The target is DNA-(apurinic or apyrimidinic site) lyase from Lactobacillaceae.

Target sequence, possibly one domain of the protein: MRTIGPEPVAEQLTLAYMTATFGKSKKMIKPLLLDQSKIAGIGNIYADETLWMSKIHPMRPANSLTTDEIATLRQNIIDEMAMAIKGHGTTVHSFSTAFGEAGQFQNHLHVYGREGEPCERCGTIIEKIKVAQRGTHFCPLEQRL

Starting binder, a minibinder of 64 residues: QSMEEKIAEEVEKRLGPKYMDEAVERAKAEFRKDNSDADLKDPLDALAFAKLIMKKWREIKAAQ

Predicted structure:
Amino acid sequence: MRTIGPEPVAEQLTLAYMTATFGKSKKMIKPLLLDQSKIAGIGNIYADETLWMSKIHPMRPANSLTTDEIATLRQNIIDEMAMAIKGHGTTVHSFSTAFGEAGQFQNHLHVYGREGEPCERCGTIIEKIKVAQRGTHFCPLEQRL
Amino acid sequence: QSMEEKIAEEVEKRLGPKYMDEAVERAKAEFRKDNSDADLKDPLDALAFAKLIMKKWREIKAAQ
């Protein structure tokens, strides 16, 4: 990898950058999110969760995303990664909360590892497929090609 | 003590020690296939691993 993309913070991952970078690519959106030369630091689990939050199918060609979809995806990435930074290094404590207390969004998985379970927004059964050799979890009703 | 071991200990506190060694080994194997670059200091990565241990534990128990 020749270069590392912007960090997923508002000052670096600008709307203009995302619009330009994704608007010209025929590649599927999920592999592009995982490409460290496009955005630094997004792994498989965070890619699935942010695409679910944004209601974008992981196999959507990046250049098929509307301006509203790009803006929503950008904001969800920034918000989710900000929570990851705040919780970094307190991991054991964080999921103890998920076991013993009412779940909150920042300590909650909406699609990852939930294949066969109902989507929290619409009740549709979450599916798991392979996208670019990675296990990929999504709501088939809300996240359409 | 690795992050994997810390997470496994927390799951064991909830589920008890029965089946835990096998559940952890199955979870490690499956998790690494899709998430070799995960950072278990990240909250969602850790939660995903913990839930996978619990899933394997339930599968082993149900097969009894």
């Amino acid at each position: 990898m020749r270069t590392i993309g912007p960090e997923p913070v508002a000052e670096q991952l600008t709307l203009a950058y995302m619009t330009a970078t994704f608007g010209k690519s025929k590649k599927m959106i999920k592999p592009l999110l995982l490409d460290q030369s496009k955005i630094a630091g997004i792994g498989n689990i965070y890619a699935d969760e942010t695409l679910w939050m944004s209601k974008i199918h992981p196999m959507r060609p990046a250049n098929s995303l509307t301006t509203d979809e790009i803006a929503t995806l950008r904001q969800n990435i920034i918000d989710e990664m900000a929570m990851a930074i705040k919780g970094h290094g307190t991991t054991v404590h964080s999921f103890s909360t998920a076991f013993g207390e009412a779940g909150q969004f920042q300590n909650h998985l909406h699609v990852y590892g939930r294949e066969g379970e109902p989507c929290e927004r619409c009740g549709t059964i979450i599916e798991k497929i392979k996208v670019a050799q990675r296990g990929t979890h999504f709501c088939p009703l809300e996240q359409r090609l | 003590q690795s992050m994997e071991e810390k997470i496994a200990e927390e799951v064991e506190k909830r589920l008890g020690p029965k089946y835990m060694d096998e559940a952890v080994e199955r979870a490690k194997a499956e998790f690494r296939k899709d998430n070799s670059d995960a950072d278990l200091k990240d909250p969602l990565d850790a939660l995903a691993f913990a839930k996978l241990i619990m899933k394997k534990w339930r599968e082993i128990k149900a097969a009894q």

Every structure here is modelled, and every effect on binding comes from a computed interface score, not from an experiment.

## Step 1: Pro43→Thr

Is Pro43→Thr a gain-of-affinity substitution? Pro43 is in the binder's third helix, where it lies against Ala84 and Gly87 of the target.

Prediction: No, it reduces affinity. Thr43 forms a hydrogen bond to target Thr90 but gives up both of those contacts, and nearby binder Lys41 loses its contacts with His88 and Gly89. One polar bond probably does not repay the lost packing. Pro43 stays.

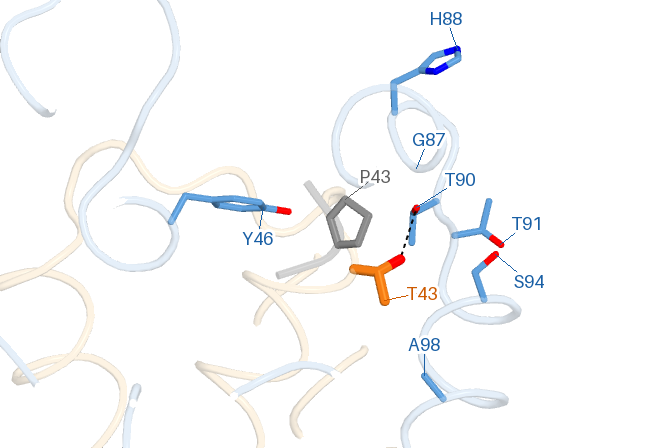
Close-up of Pro43→Thr, with the old side chain gray, the new one orange and target residues, including Gly87 and Thr90, blue. Only one of the repeated predictions is pictured each time, with dashes for its possible hydrogen bonds; only those that persist from model to model count as bonds in the text.

## Step 2: Leu40→Tyr

Judge the Leu40→Tyr variant: does binding to the target drop? Leu40 is in the loop before the third helix. Its one listed contact is a hydrogen bond from its backbone to target Thr91.

Prediction: Yes, it drops, and by a wide margin. The model no longer places the complex with confidence, so no new contacts can be read. The old contact does not explain so large a loss, since it does not involve the side chain. Leu40 stays.

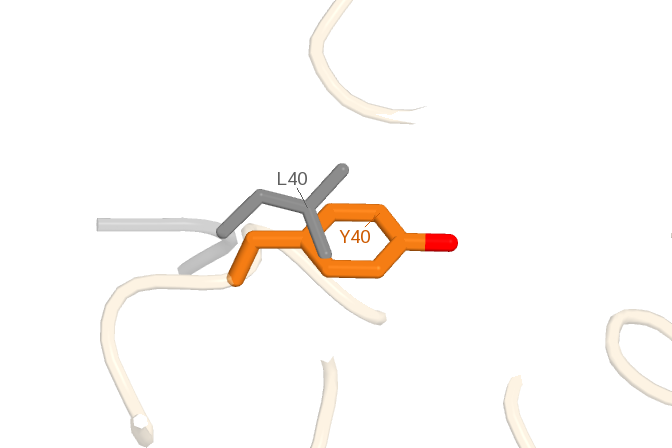
Close-up of Leu40→Tyr; no target residue is close enough to be drawn.

## Step 3: Leu40→Val

Kindly let me know what you would expect Leu40→Val to do to the strength of binding, if anything. The parent sequence is unchanged, so Leu40 still offers only its backbone bond to target Thr91.

Prediction: Probably weaken it, severely. Valine is nonpolar like leucine, yet the modelled pose is again unreliable. The contacts leave this unexplained; the side chain may matter more to the binder's own loop than to the target. The parent sequence keeps Leu40.

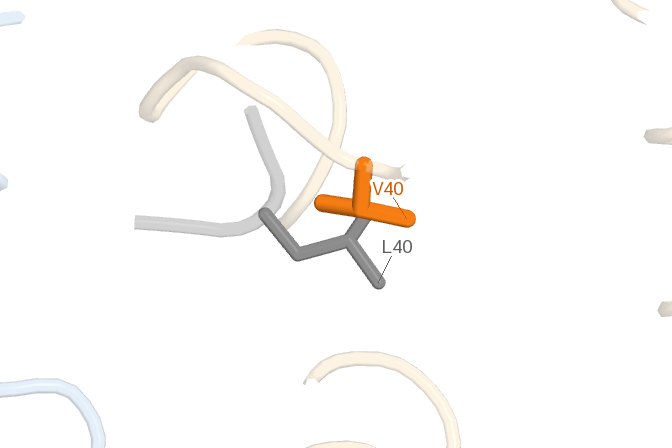
Close-up of Leu40→Val; no target residue is close enough to be drawn.

## Step 4: Leu40→Val with Lys55→Arg

Classify the effect of Leu40→Val plus Lys55→Arg on binding to the target as increased, decreased, or unchanged. Leu40 is as before; Lys55, in the third helix, forms a salt bridge with target Glu115.

Prediction: Decreased, by a large amount. No trustworthy pose emerges to show what Arg55 does. Arginine keeps the positive charge, and Leu40→Val alone is already predicted to be very harmful, so the pair says little about Lys55→Arg. Neither swap is kept.

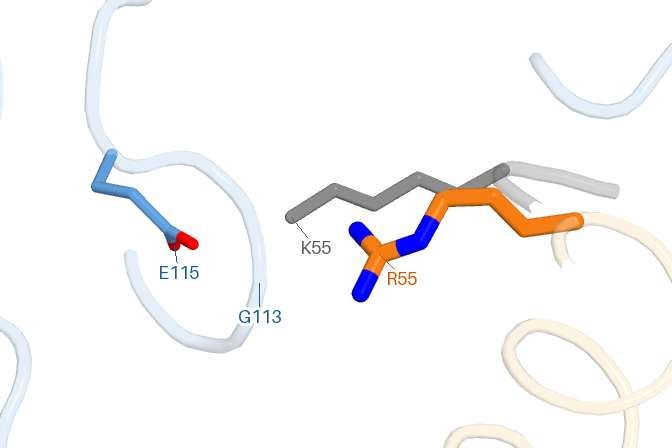
Close-up of Lys55→Arg, with target residues Gly113 and Glu115.

## Step 5: Glu10→Tyr

Is Glu10→Tyr a gain-of-affinity substitution? Glu10 is in the first helix, and its side chain rests on target Val92 and Phe95.

Prediction: No, it greatly reduces affinity. The surroundings are nonpolar and aromatic, which might seem to invite tyrosine, but the binding pose becomes uncertain. Perhaps the larger ring is too bulky for this spot. Glu10 stays.

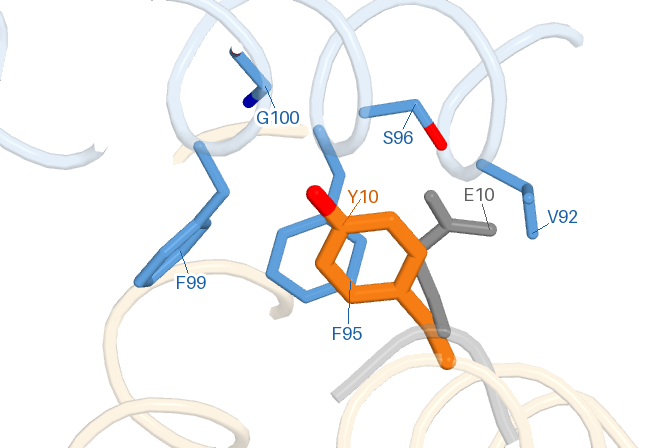
Close-up of Glu10→Tyr, with target residues including Val92, Phe95 and Phe99.

## Step 6: Asp34→Arg

Judge the Asp34→Arg variant: does binding to the target drop? Asp34, in the second helix, forms a salt bridge with target Lys130. Its side chain also bonds to the backbone of Gly135, and its own backbone bonds to Arg134.

Prediction: Yes, it drops steeply. No dependable pose remains from which to read new contacts. Arginine puts a positive charge among basic target residues, so repulsion is a likely cause. Asp34 stays.

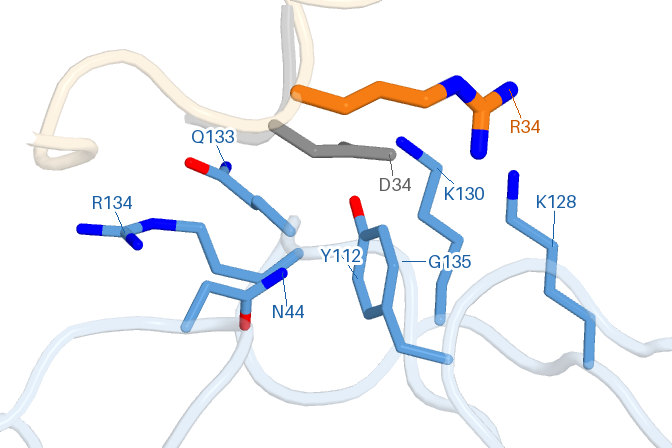
Close-up of Asp34→Arg, laid onto the earlier design's pose, with target residues including Lys130, Arg134 and Gly135.

## Step 7: Ala48→Val

Kindly let me know what you would expect Ala48→Val to do to the strength of binding, if anything. Ala48, in the third helix, touches target Ile45 and Tyr112.

Prediction: Probably strengthen it. Val48 keeps both contacts and adds target Leu109, while binder Leu44 now also meets Met83 and Phe105. Some contacts disappear elsewhere, including the hydrogen bond from binder Asp39 to target His88. The larger nonpolar side chain probably fills this greasy patch better. Val48 enters the parent sequence.

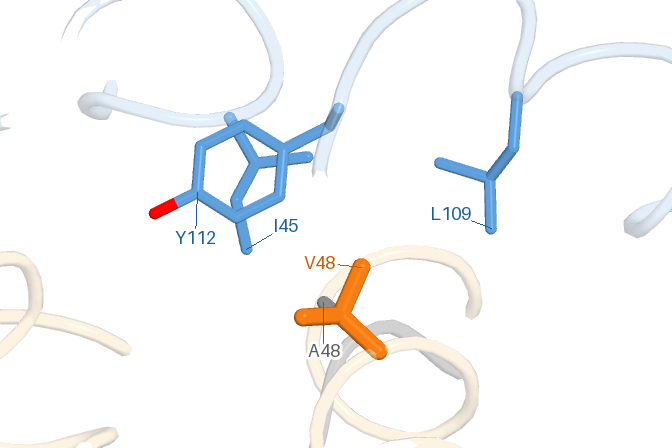
Close-up of Ala48→Val, with target residues Ile45, Leu109 and Tyr112.

## Step 8: Lys41→His

Classify the effect of Lys41→His on binding to the target as increased, decreased, or unchanged. Lys41 is in the loop leading to the third helix and lies against target His88 and Gly89.

Prediction: Unchanged, or nearly so. His41 still covers His88 and forms a backbone-to-backbone hydrogen bond with Gly89, while binder Asp45 loses its contact with target Ile45. The similar contacts at this position may be why little changes. The swap is not carried forward.

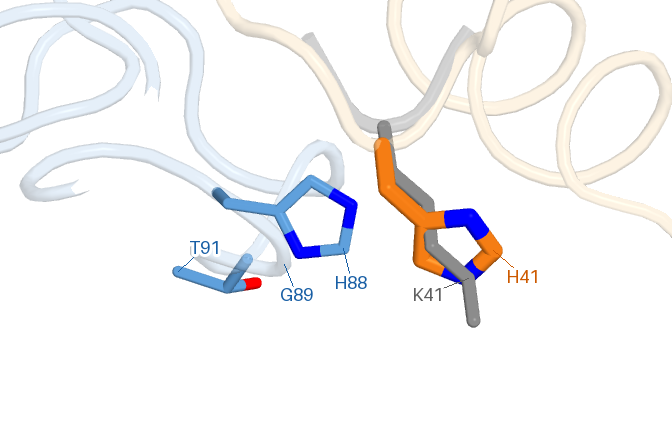
Close-up of Lys41→His, with target residues His88, Gly89 and Thr91.

## Step 9: Asp34→Leu

Is Asp34→Leu a gain-of-affinity substitution? In the parent sequence, Asp34 now pairs with target Lys128 instead of Lys130, and keeps its hydrogen bonds at Arg134 and Gly135.

Prediction: No, it reduces affinity sharply. The pose cannot be modelled with confidence. Leucine has neither the charge for a salt bridge nor a polar group to bond with Gly135, a probable reason for the loss. Asp34 stays.

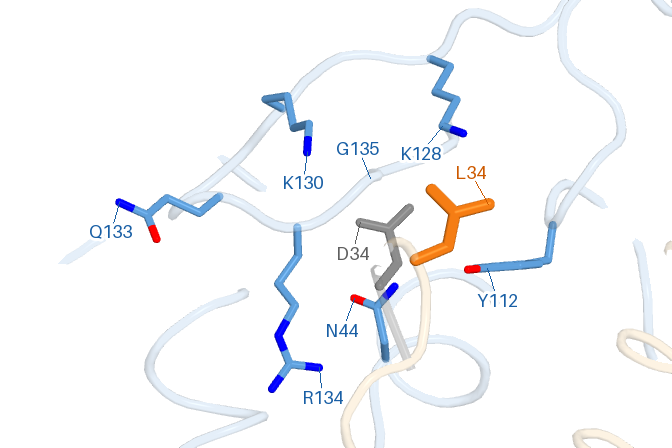
Close-up of Asp34→Leu, laid onto the earlier design's pose, with target residues including Lys128, Arg134 and Gly135.

## Step 10: Asn35→Gln

Judge the Asn35→Gln variant: does binding to the target drop? Asn35 is in the loop after the second helix. It touches target Ile45 and forms a hydrogen bond to Tyr112.

Prediction: Yes, it drops a long way, and the model gives no clear placement. Glutamine carries the same amide group on a longer side chain, so length, not polarity, is the likelier problem. Asn35 stays.

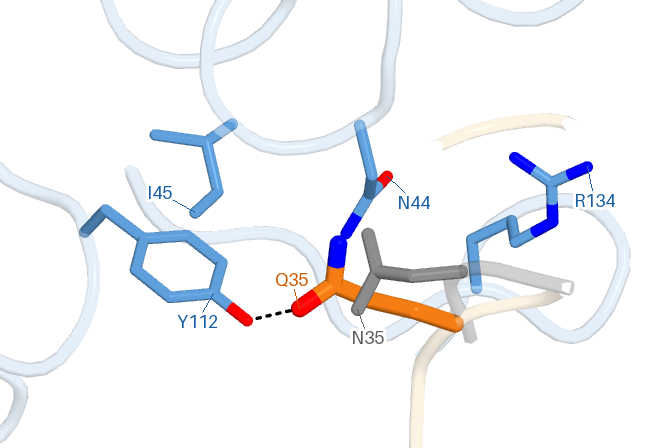
Close-up of Asn35→Gln, with target residues Asn44, Ile45, Tyr112 and Arg134.

## Step 11: Asp37→Tyr with Leu40→His

Kindly let me know what you would expect Asp37→Tyr and Leu40→His together to do to the strength of binding, if anything. Both residues are in the loop between the second and third helices. Asp37 forms a salt bridge with target Arg134; Leu40 makes only slight contact with Thr91.

Prediction: Probably weaken it, by a large amount. The binder shifts on the target. Tyr37 only grazes Gly43, Asn44 and Arg134, and His40 has no lasting contact. Binder Asp42 gains bonds to the backbone of Gly43 and Tyr46, but binder Phe31, Lys41 and Pro43 lose contacts. Losing the negative charge beside Arg134 may contribute, though the pair cannot be separated. Neither swap is kept.

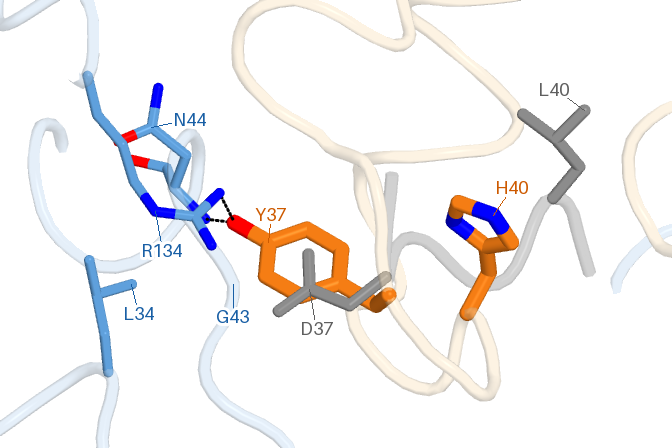
Close-up of Asp37→Tyr and Leu40→His, with target residues Leu34, Gly43, Asn44 and Arg134.

## Step 12: Leu44→Ala

Classify the effect of Leu44→Ala on binding to the target as increased, decreased, or unchanged. Leu44, in the third helix, meets target Tyr46, Met83, Phe105, His108 and Leu109, and its backbone bonds to Tyr46.

Prediction: Decreased, very strongly. No confident arrangement survives. Alanine is probably too small to cover so many neighbors. Leu44 stays.

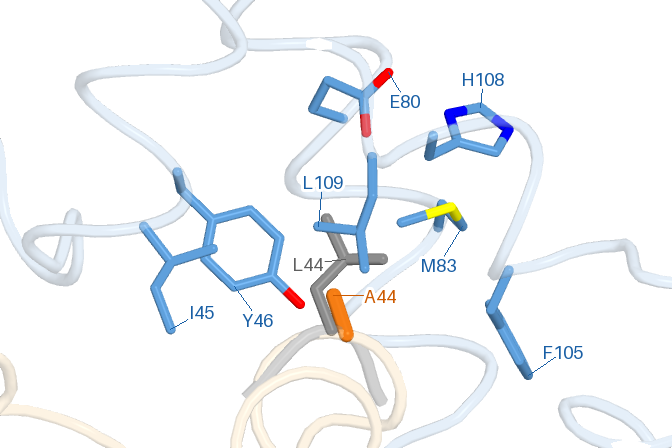
Close-up of Leu44→Ala, laid onto the earlier design's pose, with target residues including Tyr46, Met83, Phe105 and Leu109.

## Step 13: Asp34→Glu

Is Asp34→Glu a gain-of-affinity substitution? Asp34 still has its salt bridge with target Lys128 and its bonds at Arg134 and Gly135.

Prediction: No, it reduces affinity greatly, even though the negative charge remains. Glu34 keeps only the bond to the Gly135 backbone. Binder Asp42 gains a hydrogen bond to Tyr46, while binder Leu44 loses its own backbone bond there. The longer side chain probably does not suit a site that aspartate fits. Asp34 stays.

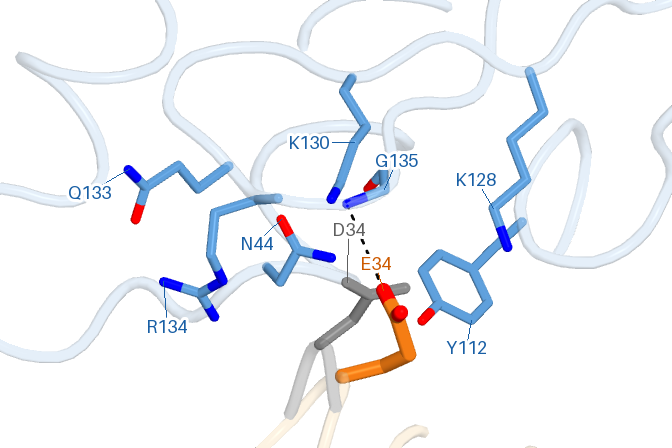
Close-up of Asp34→Glu, with target residues including Lys128, Arg134 and Gly135.

## Step 14: Met3→Ile with Asn35→Leu

Judge the variant with Met3→Ile and Asn35→Leu: does binding to the target drop? Met3, in the first helix, touches target Thr91. Asn35 touches Ile45 and bonds to Tyr112.

Prediction: Yes, it drops heavily, with no reliable pose to inspect. Leucine cannot form the hydrogen bond to Tyr112, which may account for part of the loss, but the effect of Met3→Ile is not isolated. Both original residues stay.

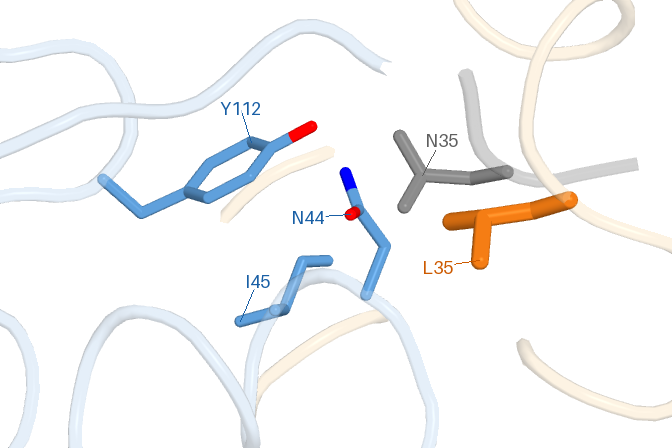
Close-up of Asn35→Leu, laid onto the earlier design's pose, with target residues Asn44, Ile45 and Tyr112.

## Step 15: Glu10→Ala

Kindly let me know what you would expect Glu10→Ala to do to the strength of binding, if anything. In the parent sequence, Glu10 now lies against target Phe95 alone.

Prediction: Probably strengthen it. Ala10 still touches Phe95, and binder Ala46 now reaches that ring too. A small, uncharged side chain probably sits more comfortably beside an aromatic residue than a charged one. Ala10 enters the parent sequence.

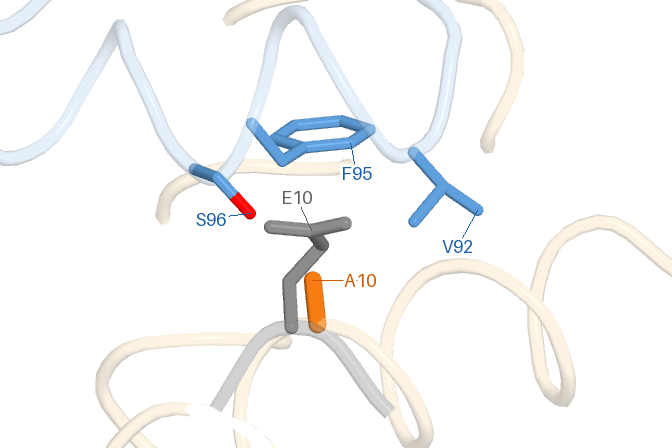
Close-up of Glu10→Ala, with target residues Val92, Phe95 and Ser96.

## Step 16: Leu44→Val

Classify the effect of Leu44→Val on binding to the target as increased, decreased, or unchanged. Leu44 still meets target Tyr46, Met83, Phe105, His108 and Leu109.

Prediction: Decreased, again by a wide margin, with the pose left unresolved. Valine is nonpolar but smaller than leucine, so it probably falls short of some of these neighbors. Leu44 stays.

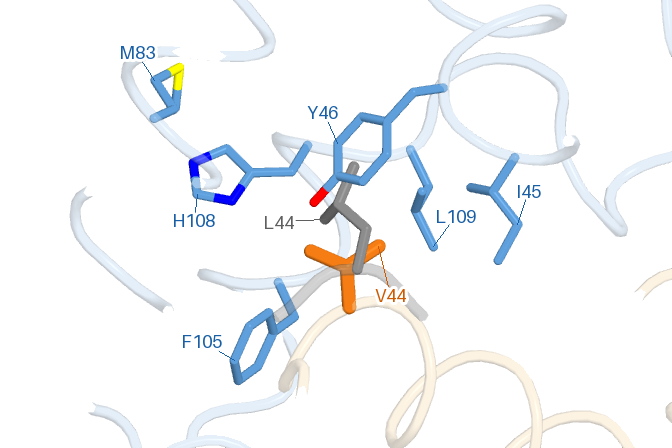
Close-up of Leu44→Val, with target residues including Tyr46, Met83, Phe105 and Leu109.

## Step 17: Arg14→Lys with Asp34→Asn

Is the pair Arg14→Lys and Asp34→Asn a gain-of-affinity change? Arg14, in the first helix, lies against target Phe99. Asp34 has its salt bridge with Lys130, contacts Arg134 and bonds at Gly135.

Prediction: No, it cuts affinity severely, and no firm pose shows the new contacts. Asparagine is polar but lacks the charge for the salt bridge, a plausible contributor. The pair does not reveal what Arg14→Lys does alone. Neither swap is kept.

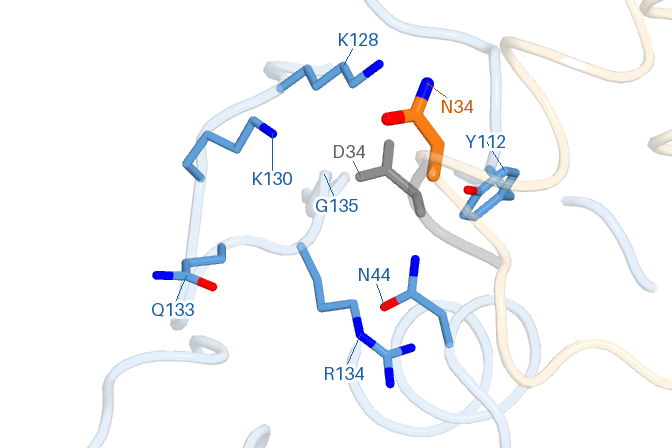
Close-up of Asp34→Asn, laid onto the earlier design's pose, with target residues including Lys130, Arg134 and Gly135.

## Step 18: Ser36→Pro with Asp45→Ile

Judge the variant with Ser36→Pro and Asp45→Ile: does binding to the target drop? Ser36, in the loop after the second helix, has no lasting target contact. Asp45, in the third helix, touches target Ile45.

Prediction: No, it climbs. Pro36 now lies against target Arg134, and the binder's Ile45 touches both Ile45 and Tyr46 of the target. Salt bridges also appear from binder Glu30 to Lys128 and from binder Lys55 to Glu115, while binder Asp37 loses its salt bridge with Arg134. A nonpolar residue probably suits target Ile45 better than a charged one, but the gain cannot be divided between the swaps. Both enter the parent sequence.

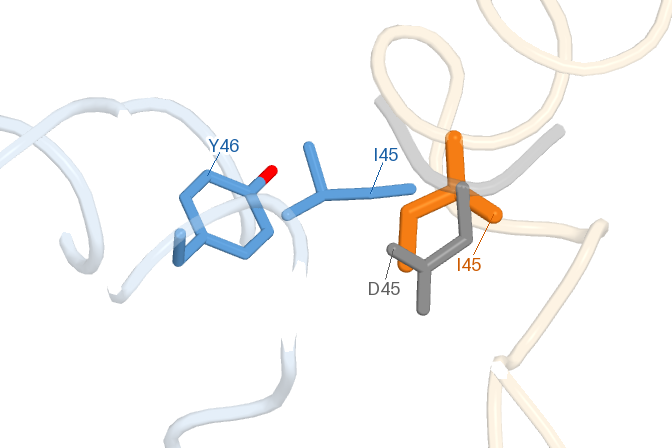
Close-up of Asp45→Ile, with target residues Ile45 and Tyr46.

## Step 19: Pro43→Asp

Kindly let me know what you would expect Pro43→Asp to do to the strength of binding, if anything. Pro43 now lies against target Gly87 and Phe105.

Prediction: Probably weaken it. Asp43 bonds to target Thr90 and still touches Phe105, but contact with Gly87 goes. Binder Leu44 also loses Phe105, and binder Leu47 loses Gln106. As with threonine here, a new polar bond probably does not make up for lost packing. Pro43 stays.

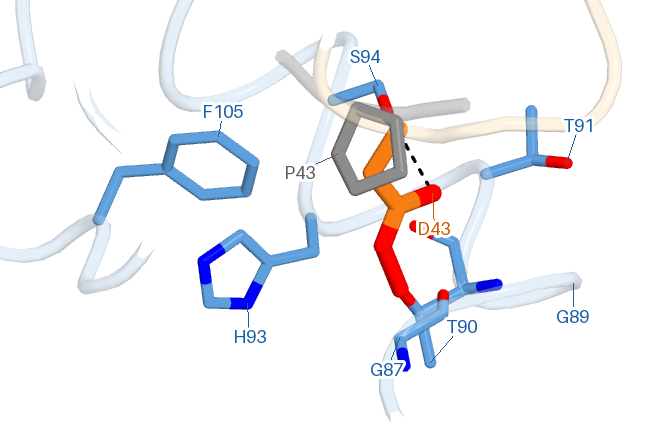
Close-up of Pro43→Asp, with target residues including Gly87, Thr90 and Phe105.

## The best design

The best predicted design is the parent sequence left by step 18, with Glu10→Ala, Ser36→Pro, Asp45→Ile and Ala48→Val. Its predicted binding is far better than that of the starting binder.

Final binder sequence: QSMEEKIAEAVEKRLGPKYMDEAVERAKAEFRKDNPDADLKDPLIALVFAKLIMKKWREIKAAQ

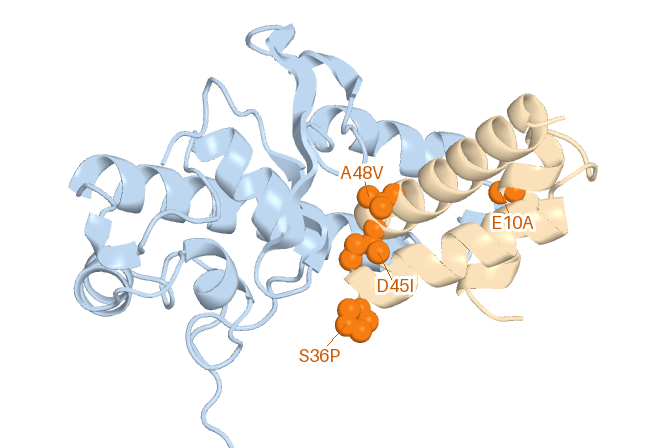
The whole final complex, with the target pale blue, the binder pale orange and the side chains that differ from the start shown as orange spheres.

## What this target wants from a binder

The predictions favor a third helix with a nonpolar face. Position 44 wants leucine: both smaller nonpolar residues tried there are predicted to be far worse. Position 48 favors valine over alanine, beside target Ile45, Leu109 and Tyr112. Position 43 favors proline over either polar replacement, even though each gains a bond to Thr90. Isoleucine at position 45 looks promising, but it was tested only alongside Pro36, so neither can claim the gain.

On the first helix, position 10 favors a small, uncharged residue beside target Phe95; tyrosine there is predicted to be very harmful.

Near the target's basic residues, position 34 wants aspartate specifically. Reversing the charge, removing it or lengthening the side chain all accompany large predicted losses, though asparagine was tested only in a pair. Position 35 favors asparagine over the longer glutamine; leucine also fares badly there, but only in a pair.

Leu40 is best left alone, although its contacts do not show why. Position 41 appears more tolerant, since histidine performs about as well as lysine. The predictions advise against trading snug nonpolar contacts for a single polar bond, and against assuming that a similar residue will fit.